User: A phenylalanine sits in a short helix at the very start of my target sequence, which comes from the RIO-type serine/threonine-protein kinase Rio1 of Thermoplasma acidophilum. What does this protein want from a 69-residue minibinder?

Target: MVFRAVSGKKFVAVKIFKMSTLKFMSIRKYIEGDQRFSKIRIDRNDIVPVWVRKEYTNLMALENAHVPAPKPIGFFKNILVMSYIGTKSGPAPQLKDVEIDEGIYDQVIDGMRRMYANRIVHADLSEYNMLFHRKVYFIDLAQAVDMDHPMAAEFLERDIVNVSNFFQKHGIETDPDKIREYIKKK

Starting binder: MTQKQFRRAARKIFRKAARENPGDPQAVVEAFMEGLSPEQKAFIDSPAFGWEIDTFMLDAAAPEDQDQD

Backbone model:
Amino acid sequence: MVFRAVSGKKFVAVKIFKMSTLKFMSIRKYIEGDQRFSKIRIDRNDIVPVWVRKEYTNLMALENAHVPAPKPIGFFKNILVMSYIGTKSGPAPQLKDVEIDEGIYDQVIDGMRRMYANRIVHADLSEYNMLFHRKVYFIDLAQAVDMDHPMAAEFLERDIVNVSNFFQKHGIETDPDKIREYIKKK
Amino acid sequence: MTQKQFRRAARKIFRKAARENPGDPQAVVEAFMEGLSPEQKAFIDSPAFGWEIDTFMLDAAAPEDQDQD
């Protein structure tokens, strides 16, 4: 679709990061195991810029994998700027607030398959981290890891279980084995 | 300063940064951060801004024709 920027305004999303002490402890494992950031010293004062850069890098990886997600625009210190998903009335709803059907389910597991094929694990996938705006978009990618991360298999299994539980609750006939088989299908 | 007041002011600063740095997204982000006042920067670091990650919407200014109703 050709966007007419001349006569209108283009929205962006600006994400500002500020970490609590408890959140610092919880996010450190996602950075320490990630080979892309292995040479970076992690301390409490410097972890936020690293986390921002990690989300930017993961959003680029999803774009290259053709997984619907916000397009990364730029970052600086604790600020990430990315494409906005929604309307002038507000952001697109999370899947937890959307009427669920087979089409949405198919898009979610297709996105998970594309991530897996490109060696990406979301690591926090749930109905809170997916938006619906004409199609499903994956968001909150800072914790996402490469398949080389020591915990990648555990994180992927957790994503599969969370997705399975959500869609089962909404009447979709699925289970973790079905999703796992589809995601890993050649 | 409140989050609502900050968001309104930040929106204006971001639009100016975008207008002055067309085609250079990284320069826009840097100019936005540099355009914040000492009070606004202090607000980001304060407890009043919050203890959690915040996301908010801002307009990006493009070169514009002035369309009016």

Model: All structures and binding effects here are computed predictions, not measurements. Each trial mutates the best design so far, the incumbent, and is compared with it. The starting binder has no reliable placement on the target, so its residues have no assignable contacts.

User: What do Trp51Tyr and Glu52Lys in a binder loop do, together with Asp54Tyr in its strand?

Model: The variant scores level with the start and also lacks a reliable placement. Removing these two negative charges is not enough in this combination.

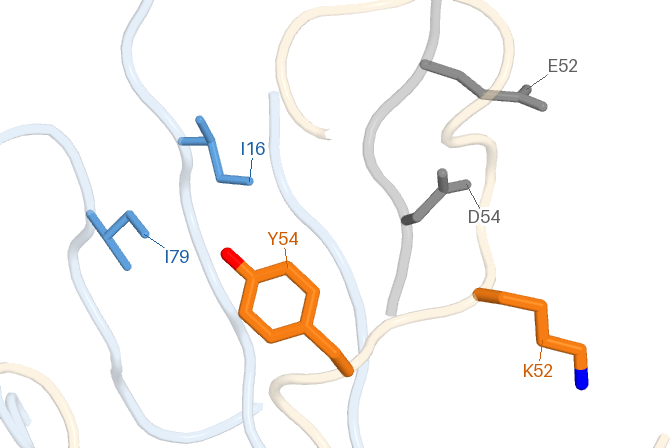
Asp54Tyr and Glu52Lys near target Ile16 and Ile79, with old side chains in gray overlaid on the new pose, new ones in orange and target residues in blue. Here and below, any dashes link polar atoms that lie close in one sampled model; the description keeps to bonds found in a majority of the models.

User: What about Arg15Trp in the first helix, Asp59Val in the strand and Pro63Val in the loop beyond?

Model: This is an equally poor predicted binder. The added hydrophobic surface finds no definite partner.

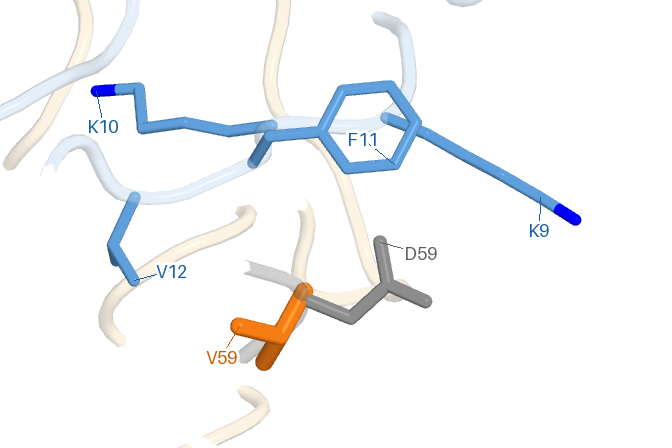
Asp59Val with target Lys9, Lys10, Phe11 and Val12.

User: And Pro25Leu in the second helix with Met57Trp in the strand?

Model: They score no differently from the start. Both side chains grow, but the binding mode stays uncertain.

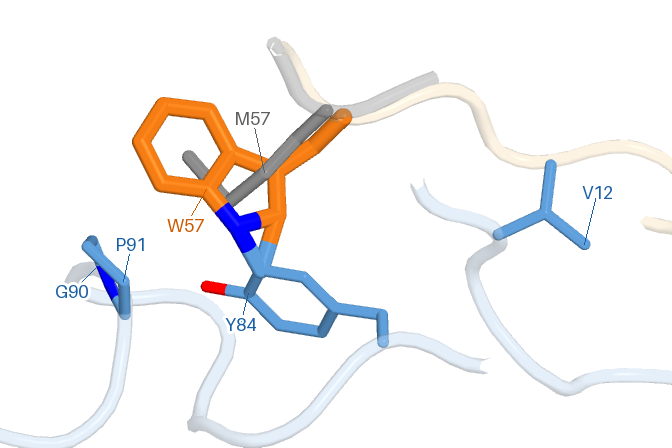
Met57Trp with target Val12, Tyr84, Gly90 and Pro91.

User: How do the strand neighbours Leu58Tyr and Asp59Glu fare?

Model: The pair ties with the incumbent. An aromatic ring and a longer acid yield no dependable interface.

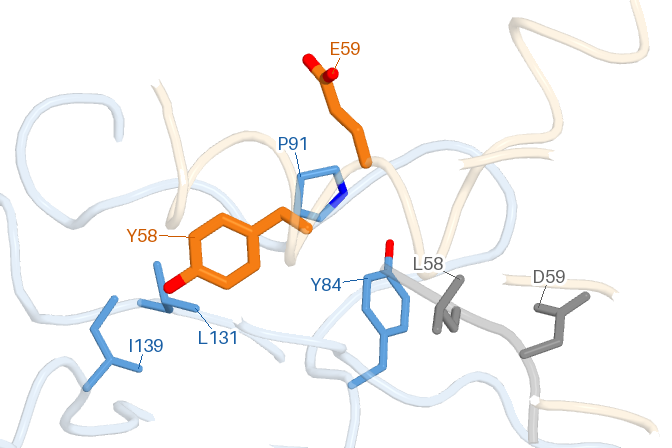
Leu58Tyr and Asp59Glu with target Tyr84, Pro91, Leu131 and Ile139.

User: What of Phe14Leu in the first helix, Gln26Glu in the second and Ile53His in the strand?

Model: Predicted binding is just as poor, and there are no trustworthy contacts to interpret.

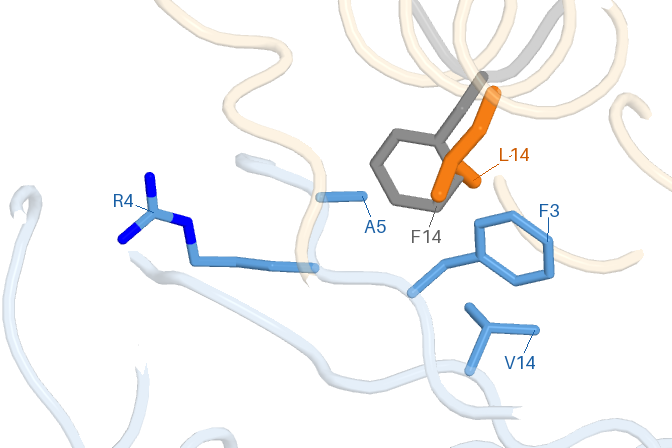
Phe14Leu with target Phe3, Arg4, Ala5 and Val14.

User: Suppose those helix positions take Phe14Tyr and Gln26Val, with Asp54Trp in the strand?

Model: That scores level too. A second aromatic replacement at position 54 leaves the binder without a settled position.

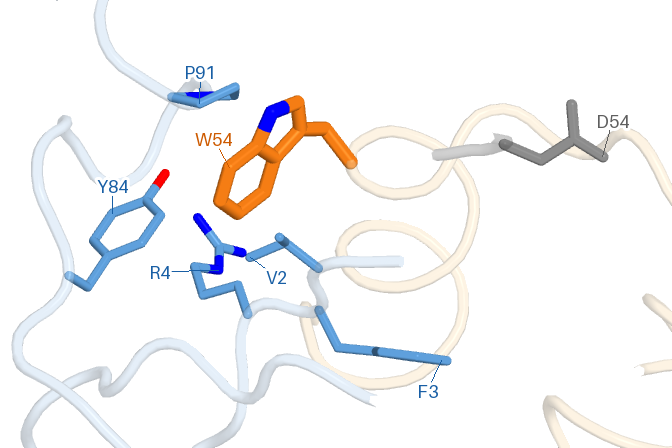
Asp54Trp with target Val2, Phe3, Arg4, Tyr84 and Pro91.

User: And leucine at two of those sites, Gln26Leu and Asp54Leu?

Model: It is neither a better nor a poorer predicted binder. Trading these polar groups for aliphatic ones does not define an interface.

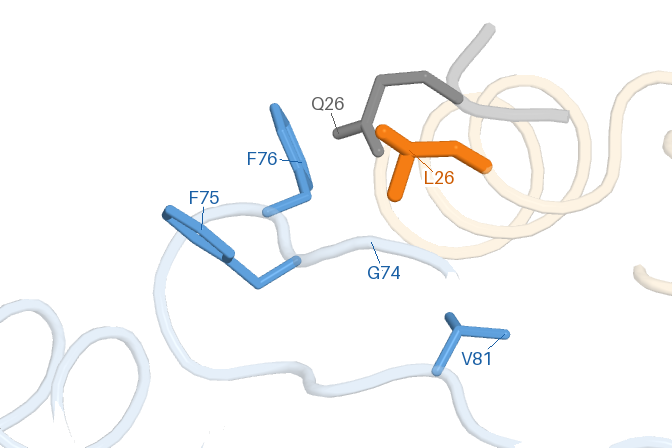
Gln26Leu with target Gly74, Phe75, Phe76 and Val81.

User: What happens with Ser46Asp and Ala60Glu in loops, plus Leu58Met in the strand?

Model: The result is another tie. With two extra acids and a more flexible strand side chain, placement remains unresolved.

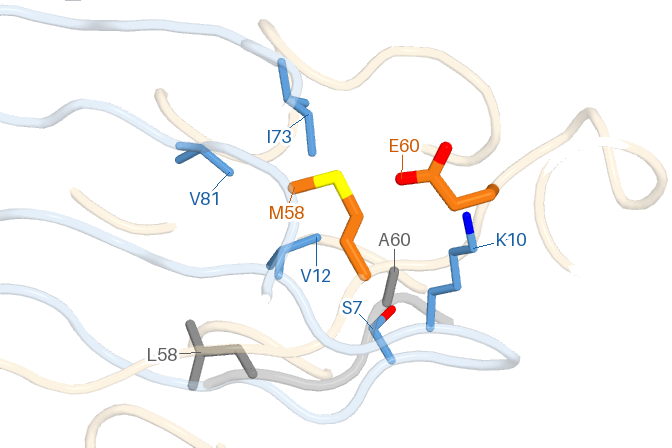
Leu58Met and Ala60Glu with target Ser7, Lys10, Val12, Ile73 and Val81.

User: How about Val29Leu in the second helix and Ile44Leu in the third?

Model: These score alongside the start. Leucine generally suits helices better than beta-branched residues do, but no credible pose follows.

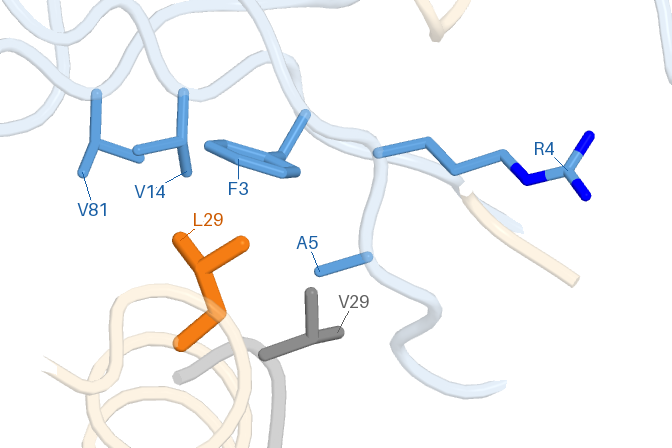
Val29Leu with target Phe3, Arg4, Ala5, Val14 and Val81.

User: And Gly50Tyr with Ala62Tyr, in the loops flanking the strand?

Model: The variant is as poor a predicted binder as the start, again without a clear docking position. No mutation so far is carried forward.

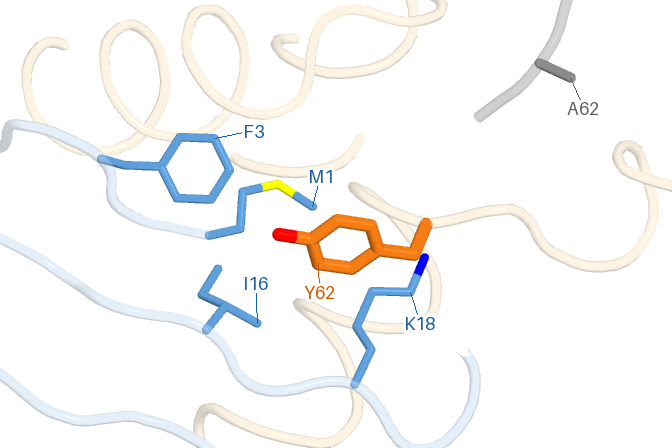
Ala62Tyr with target Met1, Phe3, Ile16 and Lys18.

User: What does Ile53Met do alone, in the strand?

Model: Ile53 has no assignable contact in the incumbent. The variant scores slightly above it and takes its place. Met53 rests against target Phe17, perhaps because its flexible chain adapts to the ring.

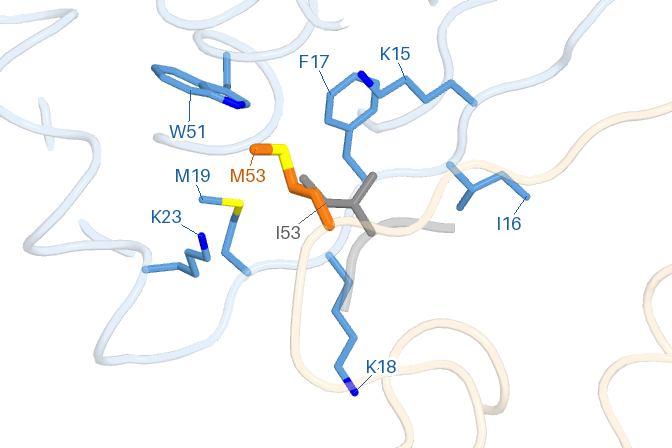
Ile53Met with target Lys15, Ile16, Phe17 and Lys18.

User: What about reversing that with Met53Ile, while adding Leu58Val in the strand and Ala61Asp in the following loop?

Model: Beforehand, Met53 touches target Phe17, Leu58 touches target Val14, and Ala61 has no consistent partner. This is a far better predicted binder and becomes the incumbent.

The binder shifts. Ile53 lies against target Lys15 and Phe17, Val58 forms a backbone hydrogen bond with target Val12, and Asp61 meets target Lys10. Binder Phe14 and Val28 gain contact with target Phe3, the phenylalanine you mention, and binder Phe32 reaches target Ile16.

Only Val58 and Asp61 now differ from the start, so together they account for the gain over it. Valine's preference for strands may help backbone pairing, and aspartate may complement the lysine's charge, but neither is tested alone.

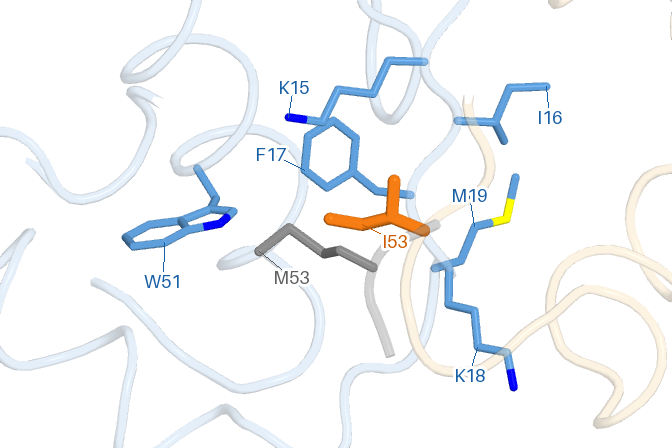
Met53Ile with target Lys15, Ile16, Phe17 and Lys18.

User: How does Glu34Gln in the second helix fare?

Model: Glu34 has no lasting target contact. The mutation scores about level and is not kept. Gln34 also lacks a partner. Elsewhere, binder Gln26, Trp51 and Met57 pick up target Gly74, Lys23 and Lys88 respectively, so added contacts need not improve predicted binding.

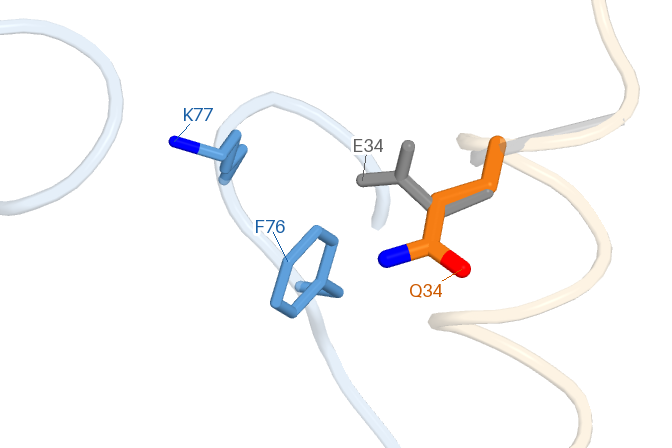
Glu34Gln with target Phe76 and Lys77.

User: And Glu30Lys in that helix, with Trp51Gly in the loop before the strand?

Model: Glu30 leans on target Phe76, while Trp51 touches target Leu22 and hydrogen-bonds through its backbone to target Lys18. The pair scores above the incumbent, and both mutations stay.

Lys30 still meets Phe76. Gly51 keeps the Lys18 bond but gives up Leu22, and binder Gly50 loses its own backbone bond to Lys18. Glycine might relax the turn into the strand, or lysine's long chain might suit the ring, but the contacts do not explain the gain.

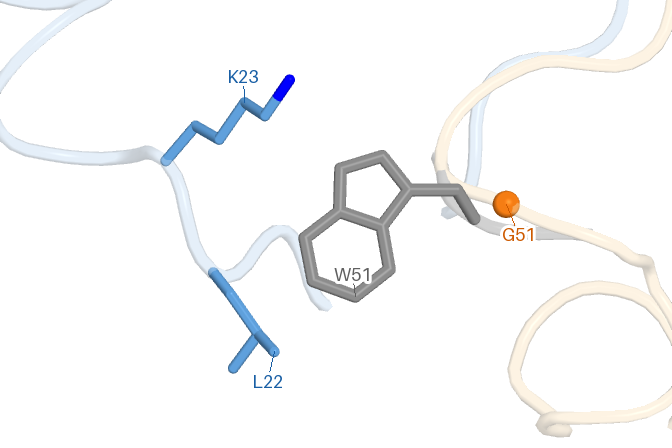
Trp51Gly with target Leu22 and Lys23.

User: What follows from Pro25Met and Lys30Trp in the second helix, plus Glu52Leu in the loop?

Model: Pro25 sits against target Val2 and Ile73, and Lys30 against target Phe76. Glu52 pairs its backbone with target Lys18, and both touches and hydrogen-bonds to target Thr21. The variant scores far below the incumbent and is dropped.

No reliable pose remains. Losing the compact proline, crowding Phe76 or removing a polar partner for Thr21 could each be responsible.

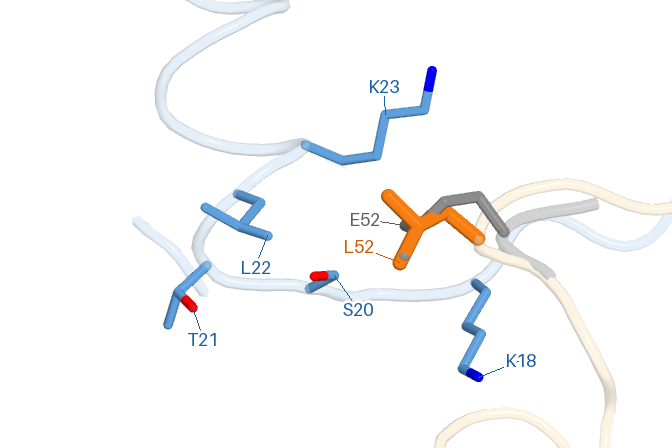
Glu52Leu with target Lys18, Ser20, Thr21, Leu22 and Lys23.

User: What does Met33Phe do in the second helix?

Model: Met33 contacts target Phe76 and Ile79. Predicted binding is essentially unchanged, so the incumbent stays. Phe33 keeps both partners and adds target Lys77. Contacts appear with target Met1, Arg4 and Gly8, but binder Asp45 loses its packing with target Met19, and binder Ala60 its backbone bond with target Lys10. These changes may cancel.

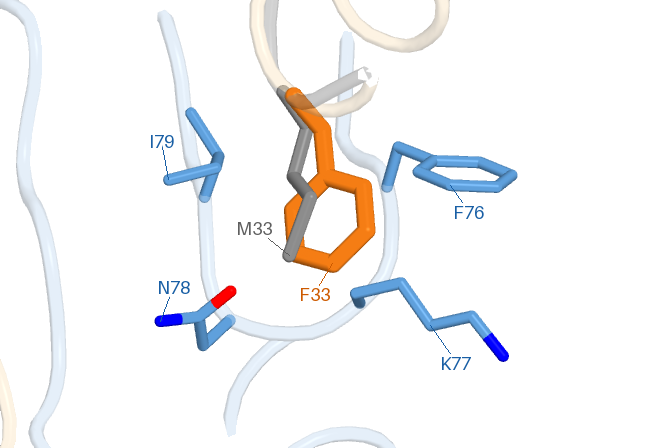
Met33Phe with target Phe76, Lys77, Asn78 and Ile79.

User: And Met33Phe combined with Asp54Met in the strand?

Model: Met33 again starts against target Phe76 and Ile79, while Asp54 pairs its backbone with target Ile16. This is a slightly better predicted binder, and both mutations are carried forward.

Phe33 adds target Lys77 as before, Met54 preserves the backbone bond, and binder Val58 loses contact with target Val14. Since Met33Phe alone is neutral, Asp54Met appears to supply the small edge, at least alongside Phe33. Methionine may suit a paired strand better than aspartate, although tyrosine, tryptophan and leucine here do not rescue the start in their combinations.

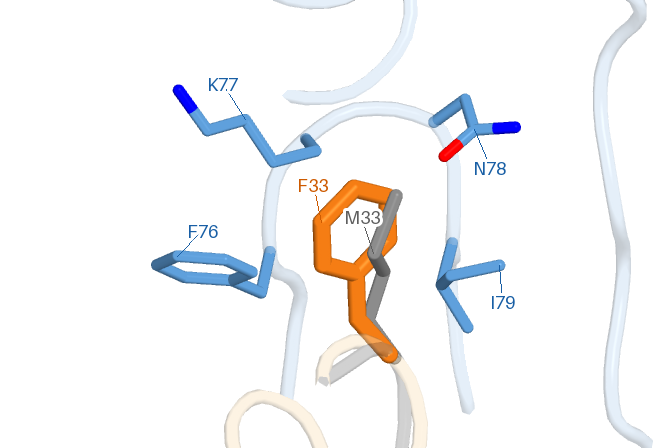
Met33Phe beside target Phe76, Lys77, Asn78 and Ile79.

User: How about Phe56Tyr and Met57Ile, mid-strand?

Model: Phe56 pairs its backbone with target Val14 and nestles against Val14 and Ile16. Met57 touches target Phe11 and Tyr84. The result is a poorer predicted binder, which is set aside.

The pose moves. Tyr56 makes backbone bonds with target Phe3 and Val14, touching both and Ala5 but leaving Ile16. Ile57 keeps the old partners, adds target Arg4, Ala5 and Val12, and pairs backbones with the latter two. Binder Gln3 and Arg7 reach target Met1, and binder Phe6 reaches target Phe3. However, binder Phe14 and Ala18 both lose Phe3, and Phe14 also loses target Val12. That lost hydrophobic packing plausibly outweighs the new bonds, though neither mutation can be singled out.

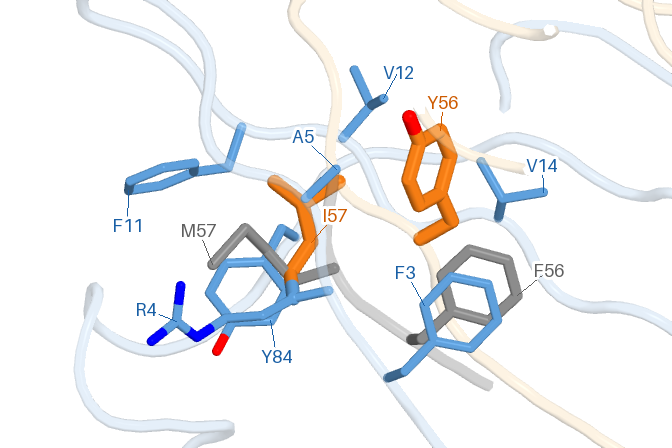
Met57Ile and Phe56Tyr with target Phe3, Arg4, Ala5, Phe11, Val12, Val14 and Tyr84.

User: Where does that leave the design?

Model: The overall best carries Glu30Lys, Met33Phe, Trp51Gly, Asp54Met, Leu58Val and Ala61Asp. It scores far above the start and has a confidently predicted interface.

Final binder: MTQKQFRRAARKIFRKAARENPGDPQAVVKAFFEGLSPEQKAFIDSPAFGGEIMTFMVDADAPEDQDQD

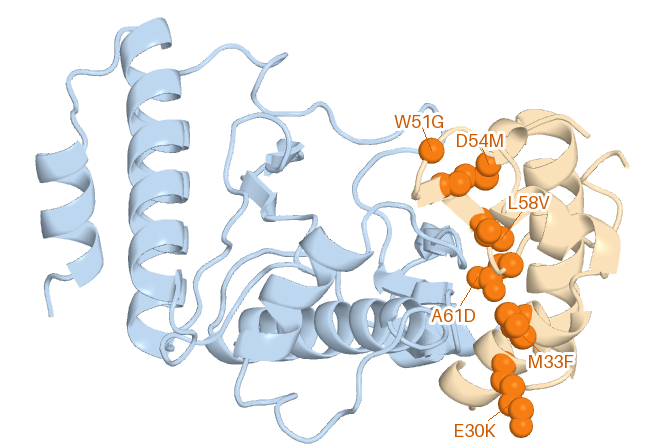
The whole final complex, with the target pale blue, the binder pale orange and side chains that differ from the start as orange spheres.

User: So what does this target want?

Model: The predictions favor a strand that pairs with the target's own. Binder positions 52, 54, 56, 58 and 60 form backbone bonds with target Lys18, Ile16, Val14, Val12 and Lys10 respectively. Hydrophobic side chains accompany them, with Ile53 on target Phe17, Phe56 on target Val14 and Ile16, and Met57 on target Phe11 and Tyr84. Val58 and Asp61 are favored together, although Asp61's contact does not persist in the final model.

They also favor nonpolar helix faces. Binder Phe14, Ala18 and Val28 cover target Phe3, Pro25 meets target Val2 and Ile73, and Val29, Phe32 and Phe33 gather around target Ile79, with methionine serving about as well at 33. The approach to the strand is more polar, with binder Asp45 and Glu52 hydrogen-bonding to the target loop from Lys18 to Thr21. Glycine at 51 is favored in company with lysine at 30.

The predictions argue against combining bulkier residues at 25 and 30 with a nonpolar one at 52, and against strand changes that draw binder Phe14 and Ala18 away from target Phe3, even when they add hydrogen bonds.